Target, a HEPN domain-containing protein from Aestuariivivens: MKNQSTQLFEKAFKNLTEANKELYRPEEDIIAYSICKNSQMAIMNFLKGYLSKRGVNPDAYKTIDQLFDKCKTLNKNFEKIDLSNLNCTNHEMDSRYCHEVSKINTCFATANNLYAFLKDEKELTS

Starting design, a 78-residue minibinder: SEVEALEEAGKLDPESLKNDPALKIVKKVPARLENAEAYDVEDGDRYYRVLFQRQPGSPRWNDLVIEVSREEFERAIA

The predicted pose of the binder on its target:
Amino acid sequence: MKNQSTQLFEKAFKNLTEANKELYRPEEDIIAYSICKNSQMAIMNFLKGYLSKRGVNPDAYKTIDQLFDKCKTLNKNFEKIDLSNLNCTNHEMDSRYCHEVSKINTCFATANNLYAFLKDEKELTS
Amino acid sequence: SEVEALEEAGKLDPESLKNDPALKIVKKVPARLENAEAYDVEDGDRYYRVLFQRQPGSPRWNDLVIEVSREEFERAIA
């Protein structure tokens, strides 16, 4: 039976893979909201996985910022990760209209950078 | 697989991918990401999409390796 942190990391990788898959569809078929949503879900699940691995209940935190702040208290190397550019959560505007390629790219790139950080820190394997 | 071995060793980047005789780059995919390169790669009987993204202010590449089915690979390179 897999533990919680392993399940969260696997879910995060699945989210990241789905965002990547959408990003590489024919341009006329791309749904920008799906890329950003999956990228942000990946970030949340990576951060939750890390908290769970460190014995912290991830359900105590509701937002990416809250999760990230807690992760930084446990490992200051998280300060290398820049999450300030996650702008495509803009829900009041339909995300199909939140659509600058650079903003979609930033969502995915941020998620991928977090994945790379966790790989480099050897946190994704038991 | 050779792709996964390079990744695990921390040696996977665009140059090592291009220079490895065991790997066949079938297509360089438009990356749609700033400072990124993406490739559809055949590694024996396994198929991969490999995304490389440059770290800001660093000569290092982040990589994302996704194994795909033969059917998905053939669709992507058509």

The site was mostly helical and drew on two stretches of the target, Phe13 to Ile30 and Asn105 to Lys122. It mixed hydrophobic and aromatic side chains (Phe13, Leu16, Leu23, Tyr24, Phe108, Tyr115) with several asparagines and charged groups such as Lys21, Lys119 and Asp120. The starting binder met it through its first helix, the loop from Val29 to Leu33, and its third and fourth strands. All structures were modeled, and the effects on binding were estimated from them without any experimental test.

The first mutant combined Q53L and R60K. Binder Gln53, on the third strand, had rested against target Ala109 and hydrogen-bonded to Asn112, while the binder's loop residue Arg60 had no stable partner. The result was a large predicted gain, and this became the current lead. Leu53 lay against target Phe108 and Asn112, and Lys60 formed a salt bridge with target Asp120. Binder Pro30 met target Tyr24, although binder Ala31 and Arg32 lost hydrogen bonds nearby. The hydrophobic contact, the charge pair or both may have outweighed those losses.

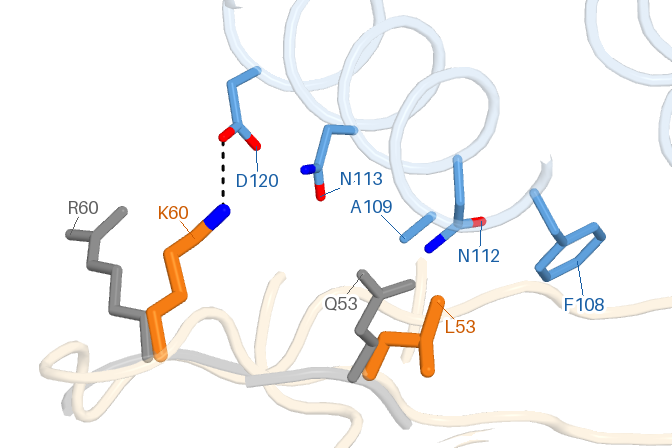
Q53L and R60K near target Phe108, Asn112 and Asp120, with old side chains in gray, new ones in orange and target residues in blue. The close-ups each come from a single predicted structure, whose polar contacts are dashed; the description keeps to bonds found in a majority of the models.

Next came L33V and V65Y. In the binder's loop, Leu33 had touched target Leu23, Asn105 and Phe108; on its fourth strand, Val65 had only grazed target Phe13. This mutant was predicted to bind much more weakly than the current lead. Val33 reached only target Leu23, and Tyr65 still made little contact. The shorter valine probably could not span the hydrophobic patch, though the tyrosine may have had its own cost.

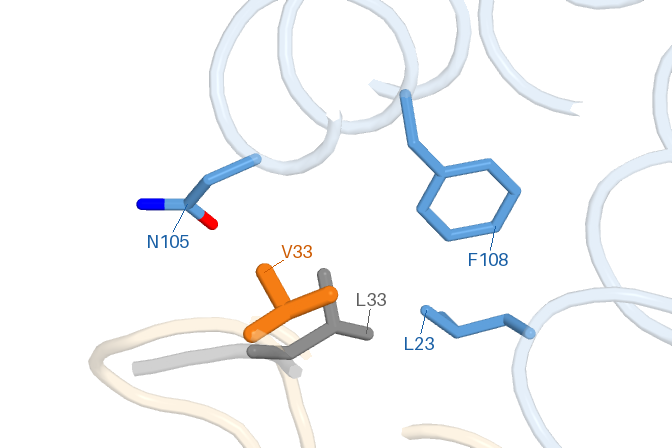
L33V with target Leu23, Asn105 and Phe108.

E34I was paired with N62Q. The binder's loop residue Glu34 had brushed target Asn105, and its fourth-strand Asn62 had hydrogen-bonded to target Asn113 while touching Ala116. The pair was predicted to be deleterious. Ile34 found no lasting contact, and Gln62 kept both of the asparagine's interactions, so the contacts offered no clear explanation.

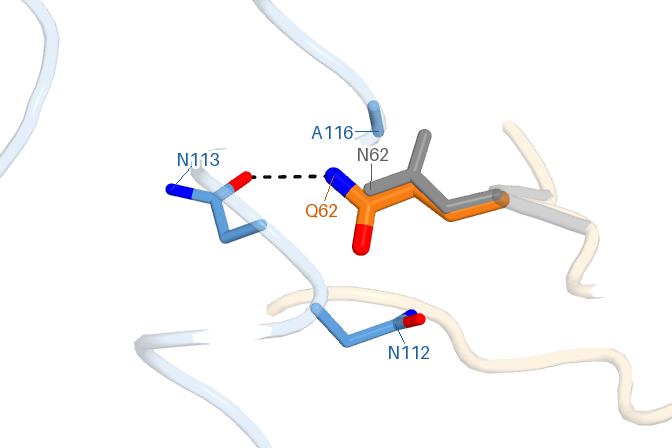
N62Q beside target Asn112, Asn113 and Ala116.

L51N and R54K both lay on the binder's third strand, where Leu51 had leaned on target Phe108 and Arg54 had no regular contact. The mutant was expected to be a much stronger binder, and both substitutions joined the current lead. Asn51 hydrogen-bonded to target Asn20, while Lys54 remained unengaged. Binder Val29 replaced Pro30 against target Tyr24, binder Arg32 regained its bond to the target's Leu23 backbone, and binder Leu53 left target Phe108. Giving the target's Asn20 amide a polar partner was the likeliest benefit, although neither substitution was tried alone.

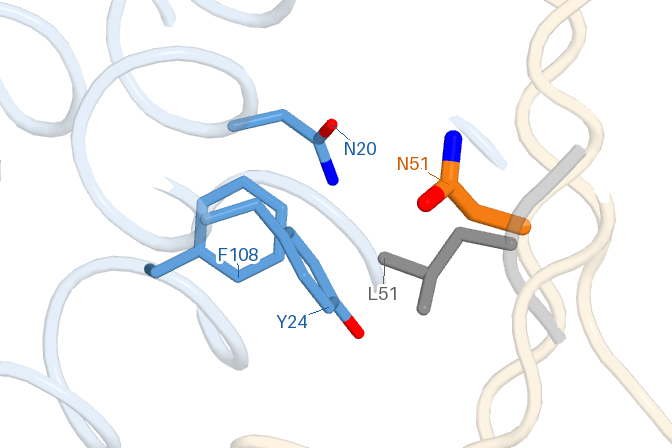
L51N among target Asn20, Tyr24 and Phe108.

The following mutant carried N51I and D63W. Binder Asn51 had bonded to target Asn20, and Asp63, on the binder's fourth strand, had held target Lys119 through a salt bridge and a backbone hydrogen bond. A large predicted loss followed. The complex could not be modeled reliably, leaving the new contacts unknown. Isoleucine's side chain cannot hydrogen-bond and tryptophan is bulky and uncharged, so either could have removed a polar anchor.

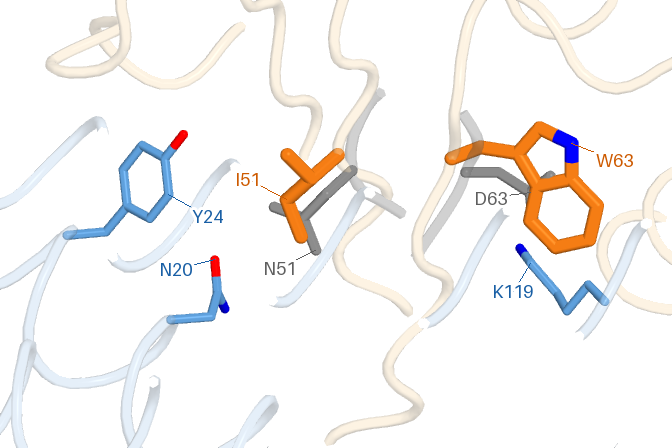
N51I and D63W with target Asn20, Tyr24 and Lys119.

E7K and K60Q changed two charged binder residues: Glu7, in the first helix, had paired with target Lys119, and Lys60 with target Asp120. Together they were predicted to be very harmful. Lys7 hydrogen-bonded to target Tyr115 but put a positive charge close to target Lys119, and Gln60 had no consistent partner. Charge repulsion and the missing Asp120 bridge were both plausible causes.

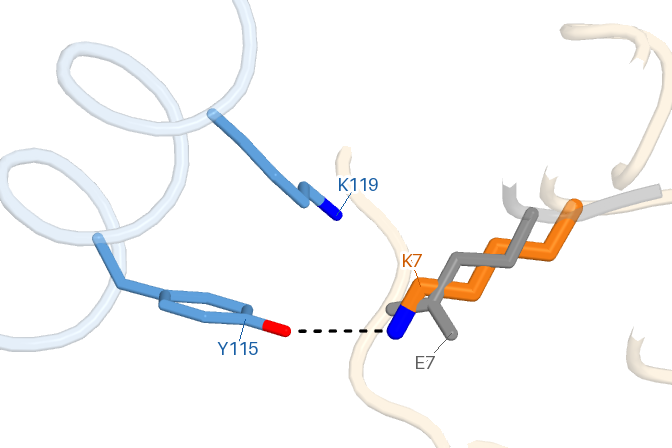
E7K next to target Tyr115 and Lys119.

R32F was tried with K60M. In the binder's loop, Arg32 had hydrogen-bonded to the backbone of target Leu23 and Arg25 and lain along Leu23 and Tyr24; binder Lys60 had bridged to target Asp120. The mutant was expected to be a far weaker binder. Phe32 settled against target Leu23, Glu27, Ile30 and Val101, while Met60 held nothing steadily. The new packing apparently could not make up for the lost hydrogen bonds and salt bridge.

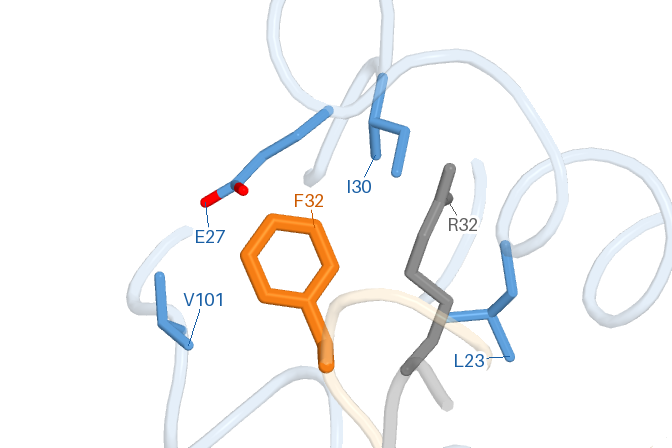
R32F with target Leu23, Glu27, Ile30 and Val101, the old binder superimposed on the new pose.

P30V and N62I followed. The binder's loop residue Pro30 had only skimmed target Tyr24, whereas binder Asn62 had engaged target Asn113 and Ala116. The combination was predicted to be strongly deleterious, and no trustworthy binding geometry emerged. Isoleucine could not have kept the amide's hydrogen bond, and removing proline may have loosened the loop, but both explanations remained conjecture.

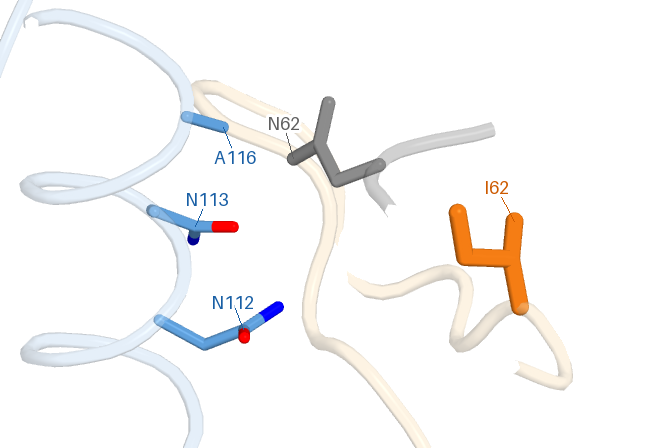
N62I near target Asn112, Asn113 and Ala116, the mutant superimposed on the earlier design's pose.

Another mutant joined L53F to D63E. Binder Leu53 had sat against target Ala109 and Asn112, and binder Asp63 had held target Lys119. It was predicted to bind more weakly. Glu63 preserved both bonds to the lysine, while Phe53 lay on target Asn112 and Ala116. Binder Gln55 now touched target Asn113, and binder Asn62 lost its hydrogen bond there. The larger ring may have crowded that polar pairing, though the longer glutamate could also have shifted its neighbor.

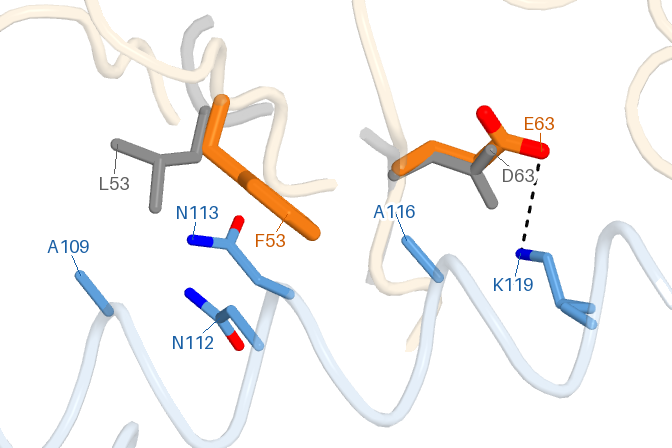
L53F and D63E with target Ala109, Asn112, Asn113, Ala116 and Lys119.

R32Y came with I66M. Binder Arg32 had gripped the target backbone at Leu23 and Arg25, and Ile66, on the binder's fourth strand, had covered target Thr17 and Asn20. The predicted loss was large. Tyr32 contacted target Leu23, Glu27, Ile30 and Ile104 without those backbone bonds, and Met66 touched target Thr17 and Lys21. The binder's loop contacts also shifted: Val29 left target Tyr24, and Glu34 replaced Leu33 at target Asn105. As with phenylalanine, a ring seemed a poor stand-in for arginine's hydrogen-bond donors, although neither was tested alone.

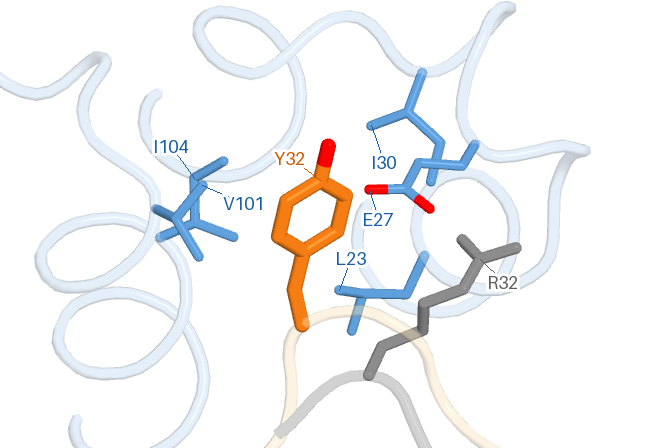
R32Y with target Leu23, Glu27, Ile30 and Ile104, the old binder overlaid on the new pose.

L33H and L64F replaced two binder leucines. Leu33 had spanned target Leu23, Asn105 and Phe108, and Leu64, on the fourth strand, had nestled among target Phe13, Leu16, Asn20 and Tyr115. The pair was predicted to be highly harmful. His33 retained only target Asn105, whereas Phe64 kept the leucine's partners and added target Thr17 and Phe108. The more polar histidine probably gave up useful hydrophobic contact, and phenylalanine may have been too large despite touching more.

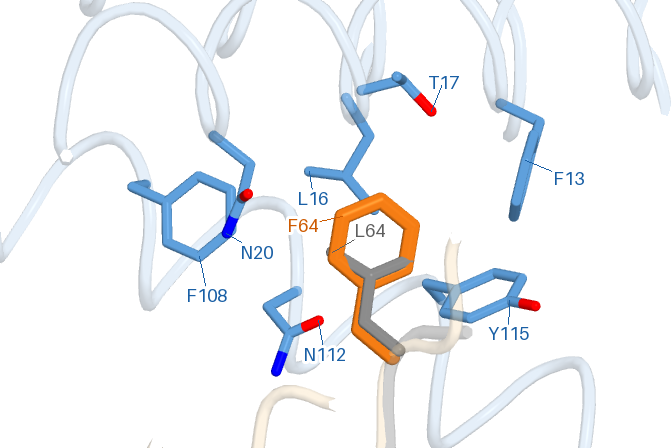
L64F surrounded by target Phe13, Leu16, Thr17, Asn20, Phe108 and Tyr115.

R49I was combined with I66L. On the binder's third strand, Arg49 had made only glancing contact with target Tyr24; binder Ile66 had rested on target Thr17 and Asn20. This mutant was predicted to bind far more weakly. Its placement on the target was too uncertain for contacts to explain the result. Leucine favors strands less than isoleucine does, which might have mattered, as might the loss of the arginine's charge.

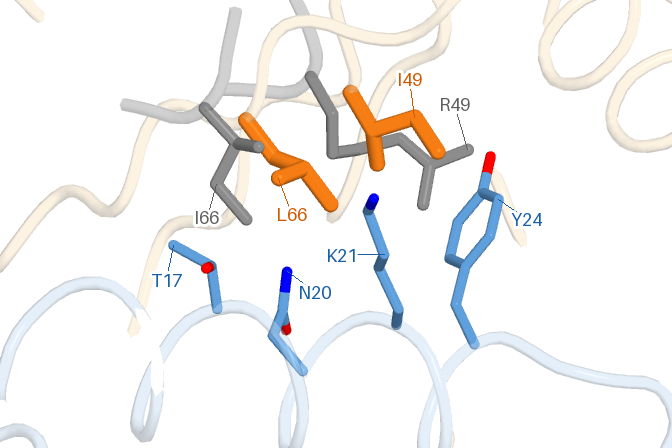
R49I and I66L with target Thr17, Asn20, Lys21 and Tyr24.

E8Q and E72Q turned two binder glutamates into amides. Glu8, in the first helix, had scarcely reached target Lys122, and Glu72, in the third, had formed a salt bridge with target Lys21. The change was predicted to be neutral and was not carried forward. Gln8 stayed marginal and Gln72 lost its partner, suggesting that this bridge contributed little, as is common for charge pairs exposed to water.

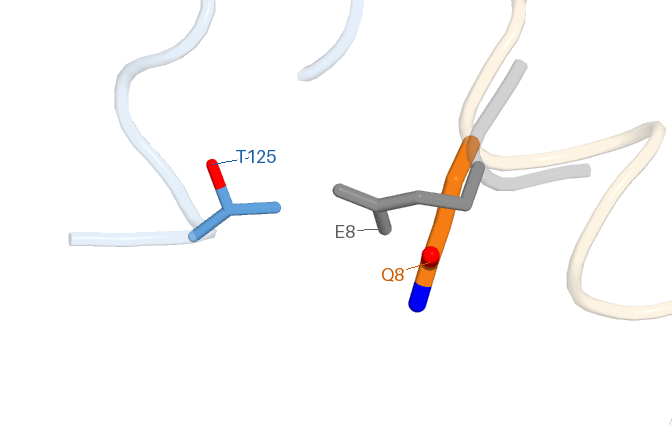
E8Q with target Thr125.

V29I and E72I came next. Val29, in the binder's loop, had pressed against target Tyr24, and binder Glu72 had paired with target Lys21. The mutant was expected to be a much weaker binder. Ile29 kept the tyrosine contact, and Ile72 had no stable partner. Because glutamine had shed the same bridge without evident cost, the contacts did not explain this outcome. Extra bulk in the loop or a poorly tolerated isoleucine in the helix may have been responsible.

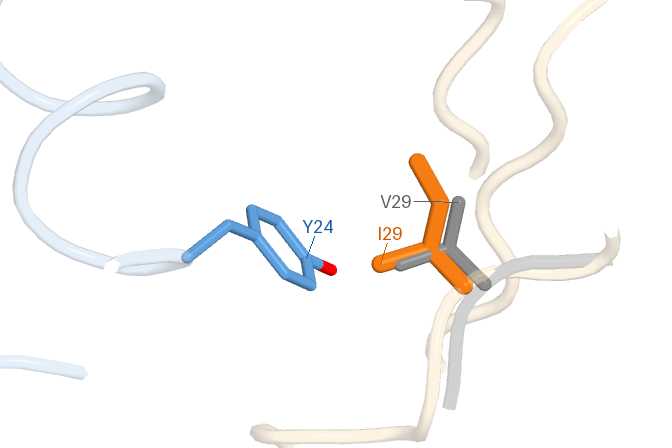
V29I beside target Tyr24.

A36I was paired with V65Y. Ala36, on the binder's second strand, had lightly touched target Tyr24, as binder Val65 had target Phe13. A large loss was predicted. Ile36 reached target Phe108 while binder Leu33 lost it, binder Asn51 gained a hydrogen bond to target Tyr24, and Tyr65 remained peripheral. Isoleucine may have displaced the leucine. However, both mutants containing V65Y had also lost the contact between binder Leu33 and target Phe108, so the two possible causes could not be separated.

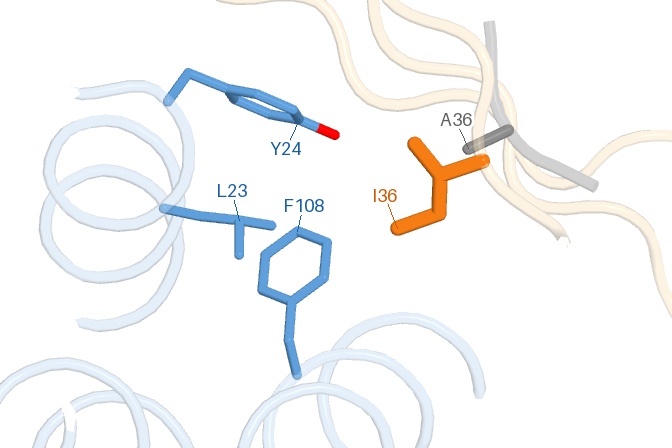
A36I near target Leu23, Tyr24 and Phe108.

E7Q and E8Q altered neighbors in the binder's first helix, where Glu7 had bridged to target Lys119 and Glu8 had hardly met target Lys122. They were predicted to be harmless but no improvement, and the current lead stood. Gln7 only brushed target Tyr115 and Lys119, and Gln8 made no persistent contact. This bridge therefore seemed dispensable, pointing to repulsion or the accompanying K60Q as the problem in the earlier E7K mutant.

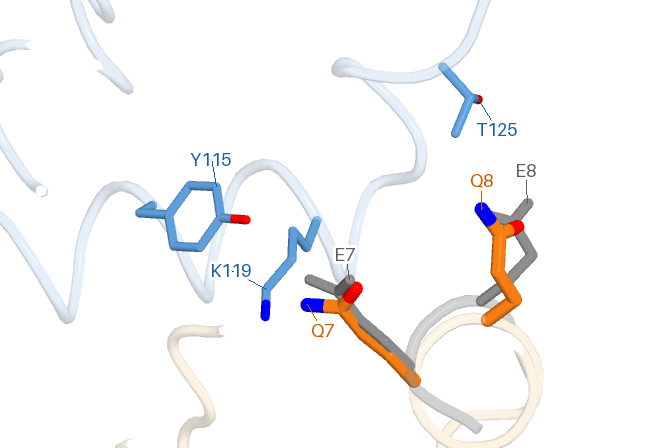
E7Q and E8Q with target Tyr115, Lys119 and Thr125.

The best design carried L51N, Q53L, R54K and R60K. Its interface was modeled with confidence, and it was predicted to bind much more tightly than the starting design.

Final design: SEVEALEEAGKLDPESLKNDPALKIVKKVPARLENAEAYDVEDGDRYYRVNFLKQPGSPKWNDLVIEVSREEFERAIA

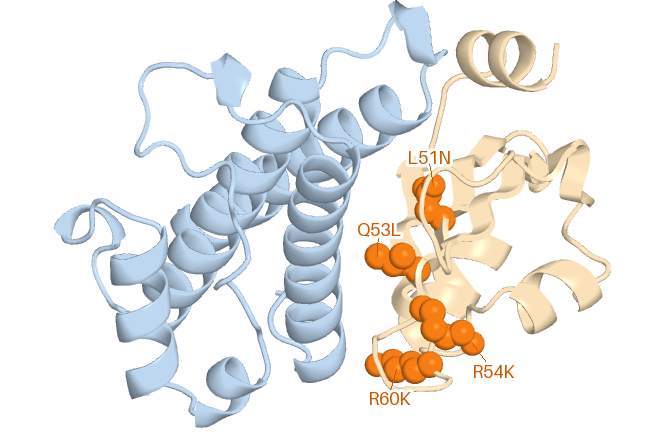
The whole final complex, with the target in pale blue, the binder in pale orange and side chains that differ from the start as orange spheres.

Overall, the predictions favored medium-sized aliphatic side chains interspersed with well-matched polar groups, although paired substitutions left each position's share an inference. The binder's hydrophobic contact came from Leu33 across target Leu23 and Phe108, Leu64 among target Phe13, Leu16 and Tyr115, Leu53 by target Ala109, Ile66 on target Thr17, and Val29 on target Tyr24. Its preferred polar residues were Asn51 and Asn62 facing target Asn20 and Asn113, Arg32 bonding to the target backbone, Lys60 opposite target Asp120, and Asp63 opposite target Lys119. The salt bridges from binder Glu7 and Glu72 appeared optional, since glutamine was tolerated at each.

The predictions disfavored mutants with aromatic rings at binder positions 32, 53, 63, 64 or 65, a shorter or more polar residue at 33, isoleucine in place of either interface asparagine, an uncharged residue at 60, or a positive charge facing target Lys119. Mutants with added bulk at binder positions 29 or 36 also fared poorly, and extra packing alone was no reliable route to a predicted gain.